Reshaping a nanobody against an acylphosphatase

The surface covered by this nanobody (VHH) centred on a helix of acylphosphatase from Lactobacillus johnsonii and extended over neighbouring loops and strands. All structures were computed, and each effect on binding was a prediction drawn from the modelled interface, not a measurement.

Target sequence: MKTVTMRVTGLVQGVGFRWTTQMIAQELGITGTVKNNPDGSVSIVAQGDELPLEHFIKKIKASPSVAAHVDHVDLKIIPNTEKFTRFSVVY

Starting nanobody: QLQLVESGGGLVQAGGSLRLSCTASGSADAMGWFRQGPGKEREFVAYIIVRSGITYYADSVKGRFTISRDNAKNTLYLQMNSLKSEDTAVYYCAAEVLRGGQSEDVWGKGTRVTVSS

The two are predicted to dock like this:
């Protein structure tokens, strides 16, 4: 089990990005959070087993929504200090 | 401020059809349908980007459900065909609204759909 953060920049607000991200996370068994940032970027915390987590990261980088356009993903691996039981859209 | 009012839910036999409506009190940037079945988490059903008309569907409803919008009336529709018992859920209308550079979510109260076998 690993935990990563992703800060996603591009055309990622108002385009269904958070909801499609949540759908993909649920399909892959990934827990964590997604939220819109005031600067127009999106922050994701994703926790899961290594292989499903790699698939999740690839899907985010490829844009989970046709209307969205992902320009950059700033990805960091962080300690497993918090355990998530679901994948939630937060504010 | 923005309000969403769903209608069109009800009881329908398996294989039947139902059309849901959601009237918005103002403009939205994107709108969609979500559902929550008994004992399940709320799940994505369909989404439409208002300006472009681009649509997305959950795999479980592709080919059976159609999302559409009447731009003049700010009304979102979900045409549900070939209904199955697993489609039984409370269906929620949702919208994304950009305000001050930040997207906000608005949710309706939901409309119940029951599919009997």
């Amino acid at each position: 089990m690993k935990t990563v953060t992703m800060r996603v920049t591009g055309l990622v607000q108002g385009v269904g990005f958070r909801w499609t991200t949540q759908m993909i996370a649920q399909e892959l068994g990934i827990t964590g959070t997604v939220k819109n940032n005031p600067d127009g970027s999106v922050s994701i915390v994703a926790q899961g087993d290594e292989l499903p987590l790699e698939h999740f990261i690839k899907k985010i980088k490829a844009s989970p929504s046709v209307a969205a356009h992902v320009d950059h993903v700033d990805l960091k691996i962080i300690p497993n200090t918090e355990k998530f039981t679901r994948f939630s859209v937060v504010y | 401020q923005l309000q969403l009012v769903e209608s069109g839910g009800g009881l329908v036999q398996a294989g039947g059809s139902l059309r849901l409506s959601c009237t918005a009190s103002g403009s939205a940037d994107a709108m969609g349908w979500f559902r929550q079945g008994p004992g399940k988490e709320r799940e994505f059903v369909a989404y439409i980007i208002v300006r472009s008309g681009i649509t997305y569907y959950a795999d479980s409803v592709k080919g059976r459900f159609t999302i559409s919008r009447d731009n003049a009336k700010n009304t979102l529709y979900l045409q549900m065909n070939s209904l199955k018992s697993e489609d039984t859920a409370v269906y929620y209308c949702a919208a994304e609204v950009l305000r001050g550079g930040q997207s906000e979510d608005v949710w309706g109260k939901g409309t119940r759909v029951t599919v009997s076998s």

Residues are numbered sequentially along each chain, without an antibody scheme. Every replacement was made in the binder, on the best design so far.

Round 1 changed glutamate 96 to aspartate and glycine 101 to alanine. Glu96 had formed a salt bridge with the target's Arg18, touched Gly14 and hydrogen-bonded to the Gly16 backbone, while Gly101 only grazed the target. When these replacements were introduced, predicted binding was essentially unchanged, and the starting design was kept. Asp96 retained the salt bridge and met the target's Trp19 instead of the glycines, suggesting that a shorter acid could serve here.

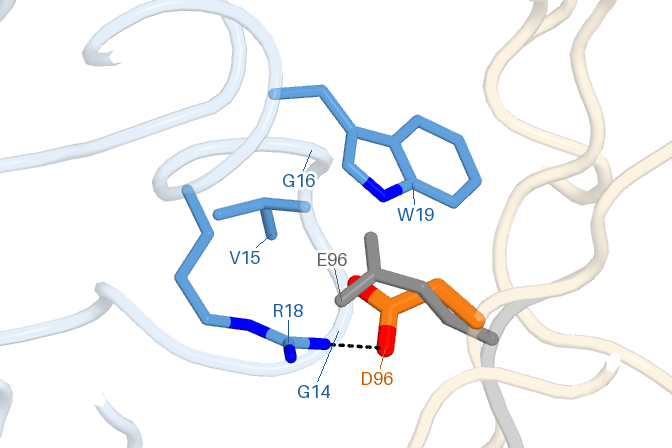
Glutamate 96 to aspartate, with the old side chain gray, the new one orange, and target residues including Gly16, Arg18 and Trp19 blue. These views use one predicted model apiece and draw its polar contacts as dashes; the discussion ignores those that don't recur across predictions.

Round 2 changed tyrosine 56 to histidine and glutamate 96 to isoleucine. Tyr56 had rested on the target's Ser65 and Val66, hydrogen-bonding to Ser65 and the Ala67 backbone. The nanobody was now predicted to bind far less readily. It could not be placed reliably, perhaps because isoleucine offered the target's Arg18 no counter-charge, though either replacement could have contributed.

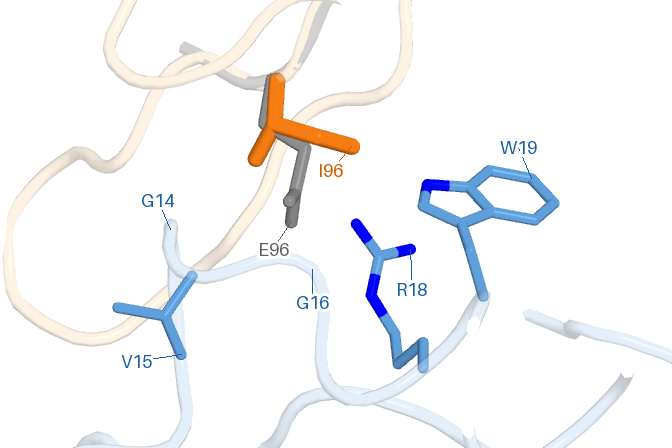
Glutamate 96 to isoleucine, overlaid on the earlier pose beside target Gly16, Arg18 and Trp19.

Round 3 changed glutamate 96 to arginine and serine 103 to phenylalanine. Ser103 had made a backbone hydrogen bond to the target's Gln13. With this pair, predicted affinity fell steeply, and no dependable pose emerged. Repulsion from the target's Arg18 and crowding by the new ring were both plausible causes.

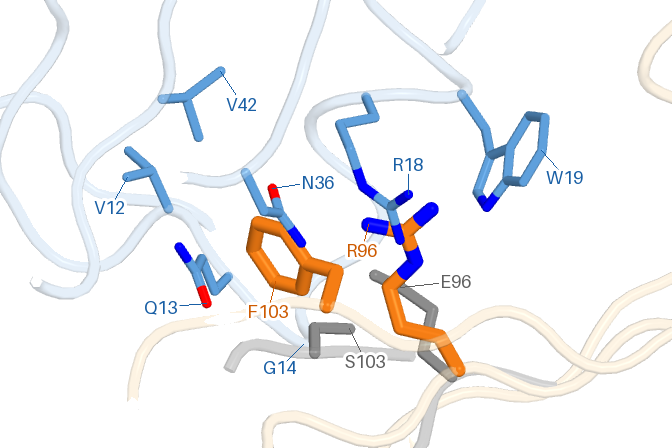
Glutamate 96 to arginine and serine 103 to phenylalanine, overlaid on the earlier pose near target Gln13, Arg18 and Asn36.

Round 4 changed only aspartate 105 to tyrosine. Asp105 had formed a salt bridge with the target's Arg18, lain against Trp19 and hydrogen-bonded to Tyr91. The replacement pushed predicted binding sharply downward. The new contacts were uncertain, but a large neutral ring presumably could not stand in for a compact acid.

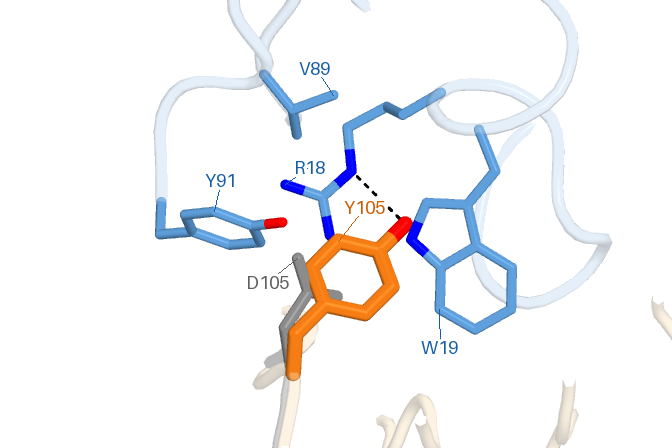
Aspartate 105 to tyrosine, with target Arg18, Trp19 and Tyr91.

Round 5 changed tyrosine 56 to isoleucine and glutamate 96 to glutamine, altering partners of the target's Ser65 and Arg18. When both were introduced, predicted binding weakened, and the pose was unresolved. Glutamine keeps glutamate's shape without its charge, so a lost salt bridge may have mattered, as may the missing tyrosine.

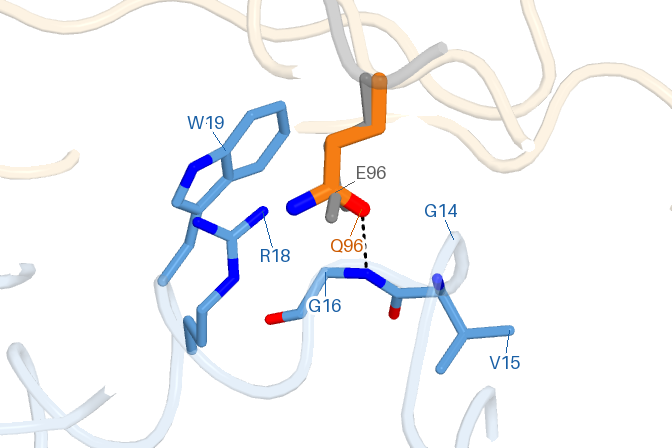
Glutamate 96 to glutamine, with target Gly14, Gly16 and Arg18.

Round 6 changed aspartate 105 to methionine, again beside the target's Arg18 and Tyr91. The modelled nanobody now bound much less readily and had no settled position. Flexibility apparently did not compensate for the missing carboxylate.

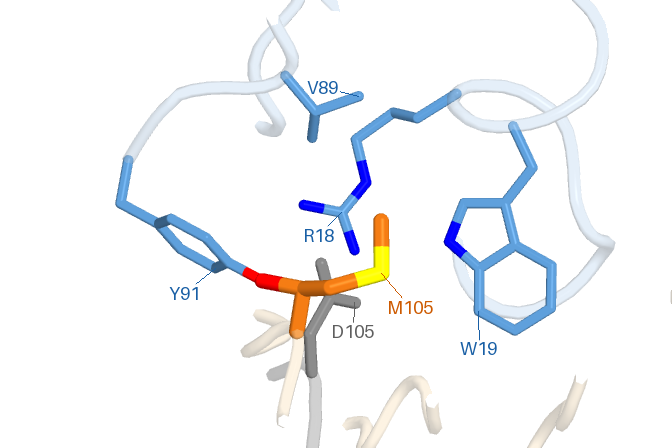
Aspartate 105 to methionine, with target Arg18, Trp19 and Tyr91.

Round 7 changed isoleucine 49 to phenylalanine and leucine 98 to proline. Ile49 had nestled against the target's Val15 and Ala67, and Leu98 against its Gln13. With these replacements, computed affinity dropped heavily, leaving no trustworthy pose. The ring may have been too bulky, or proline may have distorted the binder's loop.

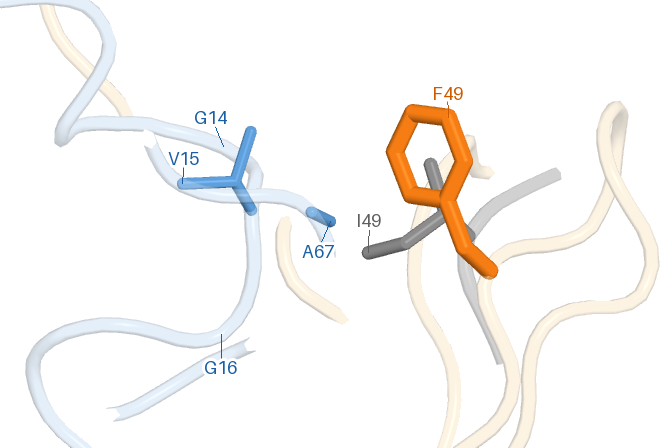
Isoleucine 49 to phenylalanine, with target Val15 and Ala67.

Round 8 changed aspartate 105 to isoleucine, at the contact with the target's Arg18, Trp19 and Tyr91. This drove predicted binding far down, and the complex could not be modelled with confidence. Aromatic, flexible and branched side chains had now all failed here, pointing to a need for the acid.

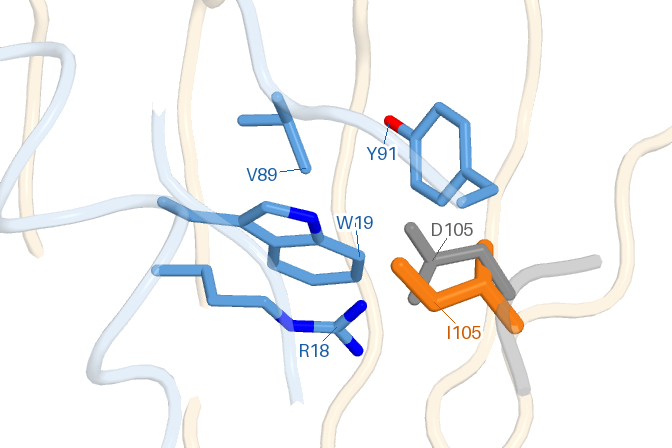
Aspartate 105 to isoleucine, with target Arg18, Trp19 and Tyr91.

Round 9 changed glutamate 96 to arginine alone, at its salt bridge with the target's Arg18. When this was introduced, predicted binding weakened greatly. No reliable contacts emerged, but repulsion between arginines was a likely cause. This replacement thus sufficed for a large loss without the phenylalanine of round 3.

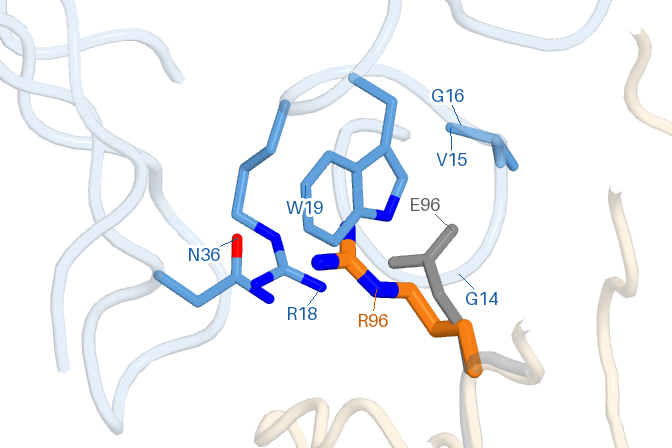
Glutamate 96 to arginine, overlaid on the earlier pose near target Arg18, Trp19 and Asn36.

Round 10, still working from the starting design, changed arginine 99 to glycine and glycine 101 to lysine. Arg99 had made no lasting contact, and Gly101 had brushed the target's Gln13, Asn37, Pro38 and Gly40. The nanobody was now predicted to bind more readily, and both replacements were carried forward. Neither new residue held a steady contact, and the binder's Tyr56 lost its hydrogen bond to the target's Ser65, so the contacts did not explain the gain.

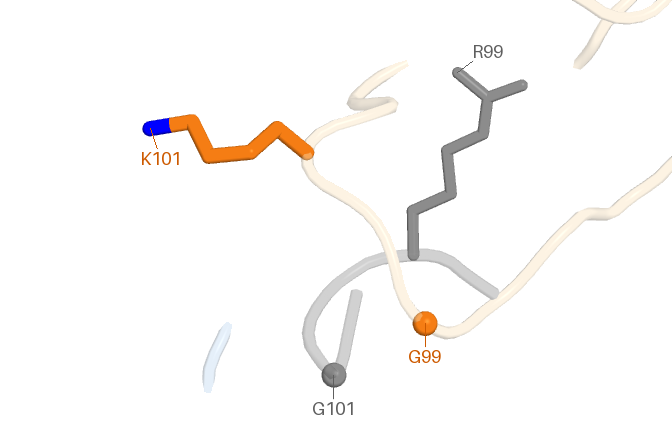
Arginine 99 to glycine and glycine 101 to lysine, with the old binder overlaid on the new pose and no target residue near enough to draw.

Round 11 changed serine 103 to aspartate and glutamate 104 to proline. In the best design so far, Ser103 had skimmed the target's Tyr91 and Glu104 had leaned on it. With this pair, predicted affinity fell, and both were dropped. Asp103 found no stable partner and Pro104 scarcely reached that tyrosine, suggesting lost packing or an unfavorable loop shape.

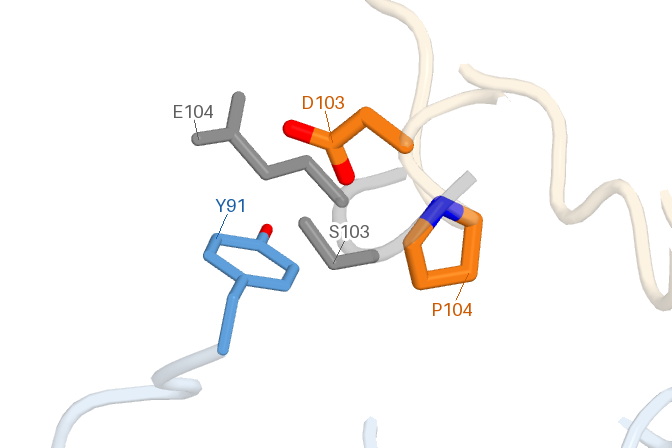
Serine 103 to aspartate and glutamate 104 to proline, with target Tyr91.

Round 12 changed alanine 30 to valine, where the alanine had touched the target's Trp19. This pushed predicted binding upward, and Val30 was kept. It reached the target's Gly14 and Val15 as well as Trp19, so its extra methyl groups probably filled space between loop and helix.

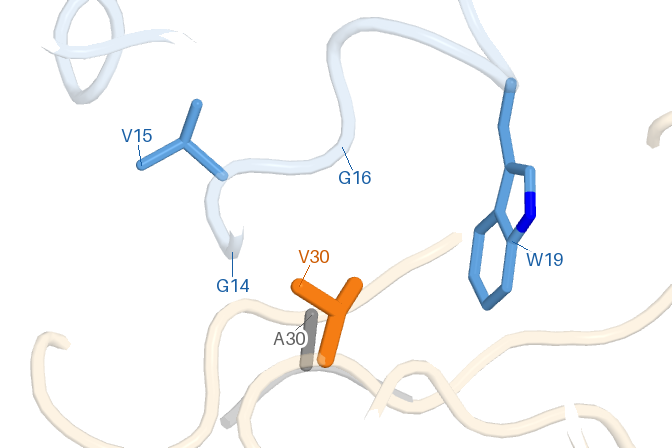
Alanine 30 to valine, with target Gly14, Val15 and Trp19.

Round 13 changed tyrosine 56 to methionine and glycine 99 back to arginine. Tyr56 by then lay against the target's Thr20 and Met23, while Gly99 had no regular partner. When both were introduced, predicted binding improved, making this the best design so far. Met56 rested on the target's Met23 and Ser65, and the binder's Glu96 gained hydrogen bonds to the target backbone at Val15 and Gly16. Since Arg99 made no steady contact, a better fit by the flexible methionine seemed likelier, though it was not tested alone.

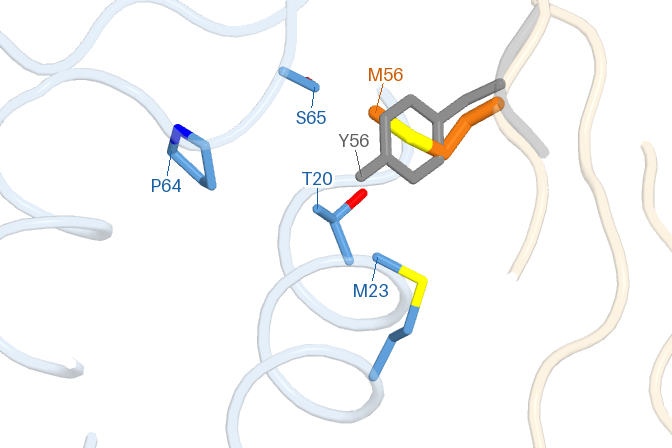
Tyrosine 56 to methionine, with target Thr20, Met23 and Ser65.

Round 14 changed glycine 32 to leucine and aspartate 105 to asparagine. Gly32 had grazed the target's Trp19, while Asp105 had engaged its Arg18, Trp19 and Tyr91. The nanobody was now expected to bind far less readily. Asn105 offered that arginine a hydrogen bond in place of a salt bridge. Leu32 met the tryptophan, but the binder's Val30 lost contact with it. Lost charge, crowding or both may have been responsible.

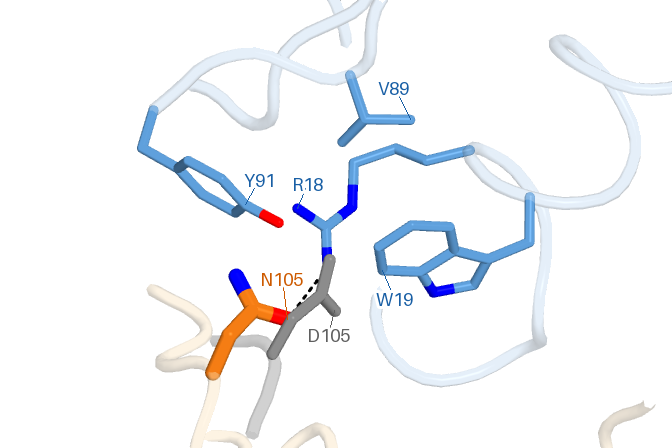
Aspartate 105 to asparagine, with target Arg18, Trp19 and Tyr91.

Round 15 changed methionine 56 to histidine and glutamine 102 to serine. Met56 had touched the target's Met23 and Ser65, and Gln102 had covered its Asn37 and Pro38 while hydrogen-bonding to the Asn36 backbone. With these replacements, modelled affinity fell sharply. His56 retained only the methionine contact, and Ser102, probably too short, lost the hydrogen bond and most of the packing. Either loss could have mattered.

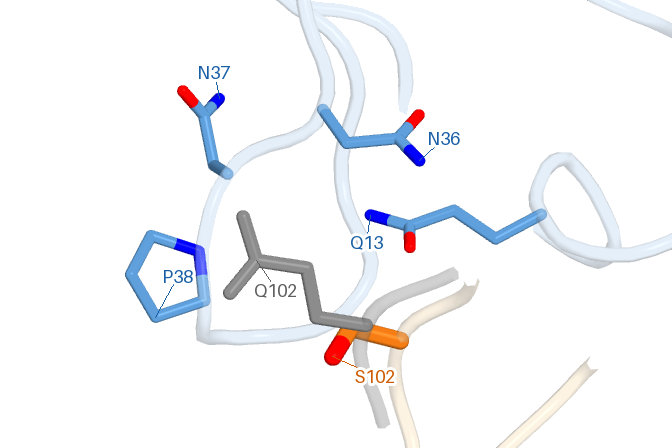
Glutamine 102 to serine, with target Asn36, Asn37 and Pro38.

Round 16 changed glycine 32 to methionine and glutamate 96 to glutamine. Gly32 had sat near the target's Trp19, and Glu96 had bonded to its Arg18 and its backbone from Gly14 to Gly16. The pair sent predicted binding steeply downward. Gln96 lost those polar contacts, while Met32 met the tryptophan and the binder's Val30 left it. As in round 14, both lost charge and added bulk were suspects.

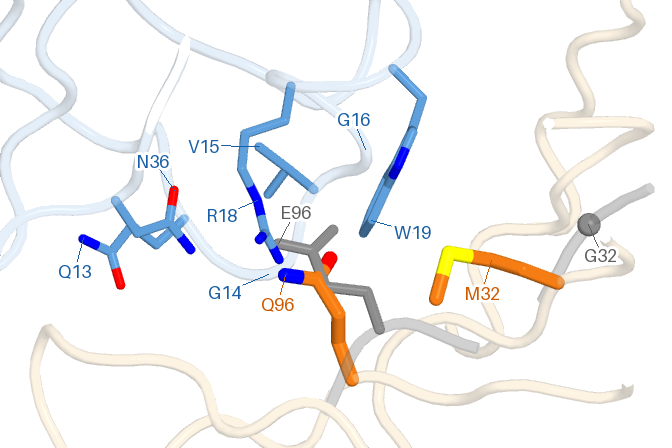
Glutamate 96 to glutamine and glycine 32 to methionine, with target Gly14, Gly16, Arg18 and Trp19.

Round 17 changed valine 30 to threonine and methionine 56 to tyrosine. Val30 had touched the target's Val15, Gly16 and Trp19, and Met56 its Met23 and Ser65. When these were introduced, predicted binding weakened. Thr30 kept the tryptophan contact but traded its other packing for a hydrogen bond to the target's Gly14 backbone, and Tyr56 also reached the target's Thr20. The binder's Asp105 lost its hold on the tryptophan, so the new contacts may not have repaid those lost.

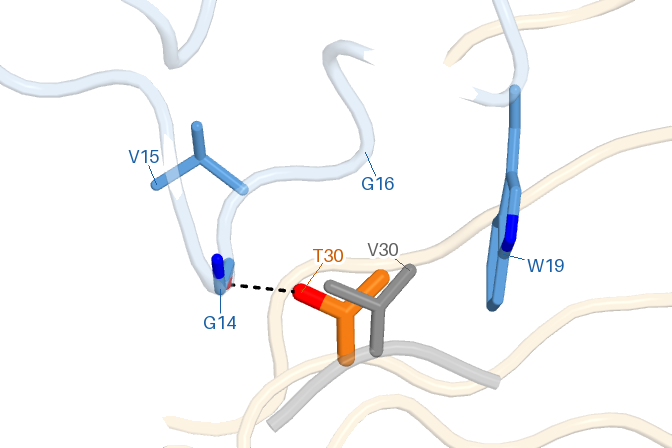
Valine 30 to threonine, with target Gly14, Val15, Gly16 and Trp19.

The best design overall came from round 13 and was predicted to bind far better than the start, with a confidently modelled interface. It carried alanine 30 to valine, tyrosine 56 to methionine and glycine 101 to lysine, the lysine now resting against the target's Asp39.

Final nanobody: QLQLVESGGGLVQAGGSLRLSCTASGSADVMGWFRQGPGKEREFVAYIIVRSGITMYADSVKGRFTISRDNAKNTLYLQMNSLKSEDTAVYYCAAEVLRGKQSEDVWGKGTRVTVSS

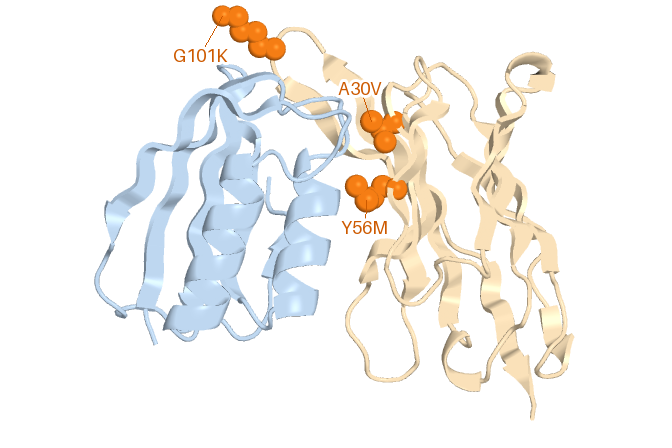
The final complex, with the target pale blue, the binder pale orange and the side chains that differ from the start as orange spheres.

Against this target, the predictions favored acids at binder positions 96 and 105, both paired with the target's Arg18. Glu96 also reached the target backbone from Gly14 to Gly16, and Asp105 its Trp19 and Tyr91. Around these anchors they favored nonpolar packing, with valine at binder position 30 against the target's Trp19 and probably methionine at 56 against its Met23. Less certainly, since the evidence came from paired replacements, they favored keeping the binder's small Gly32, aliphatic Ile49 and long, polar Gln102, and avoiding proline at 98 and 104. The clearest things to avoid were a positive charge at binder position 96 and a neutral side chain at 105.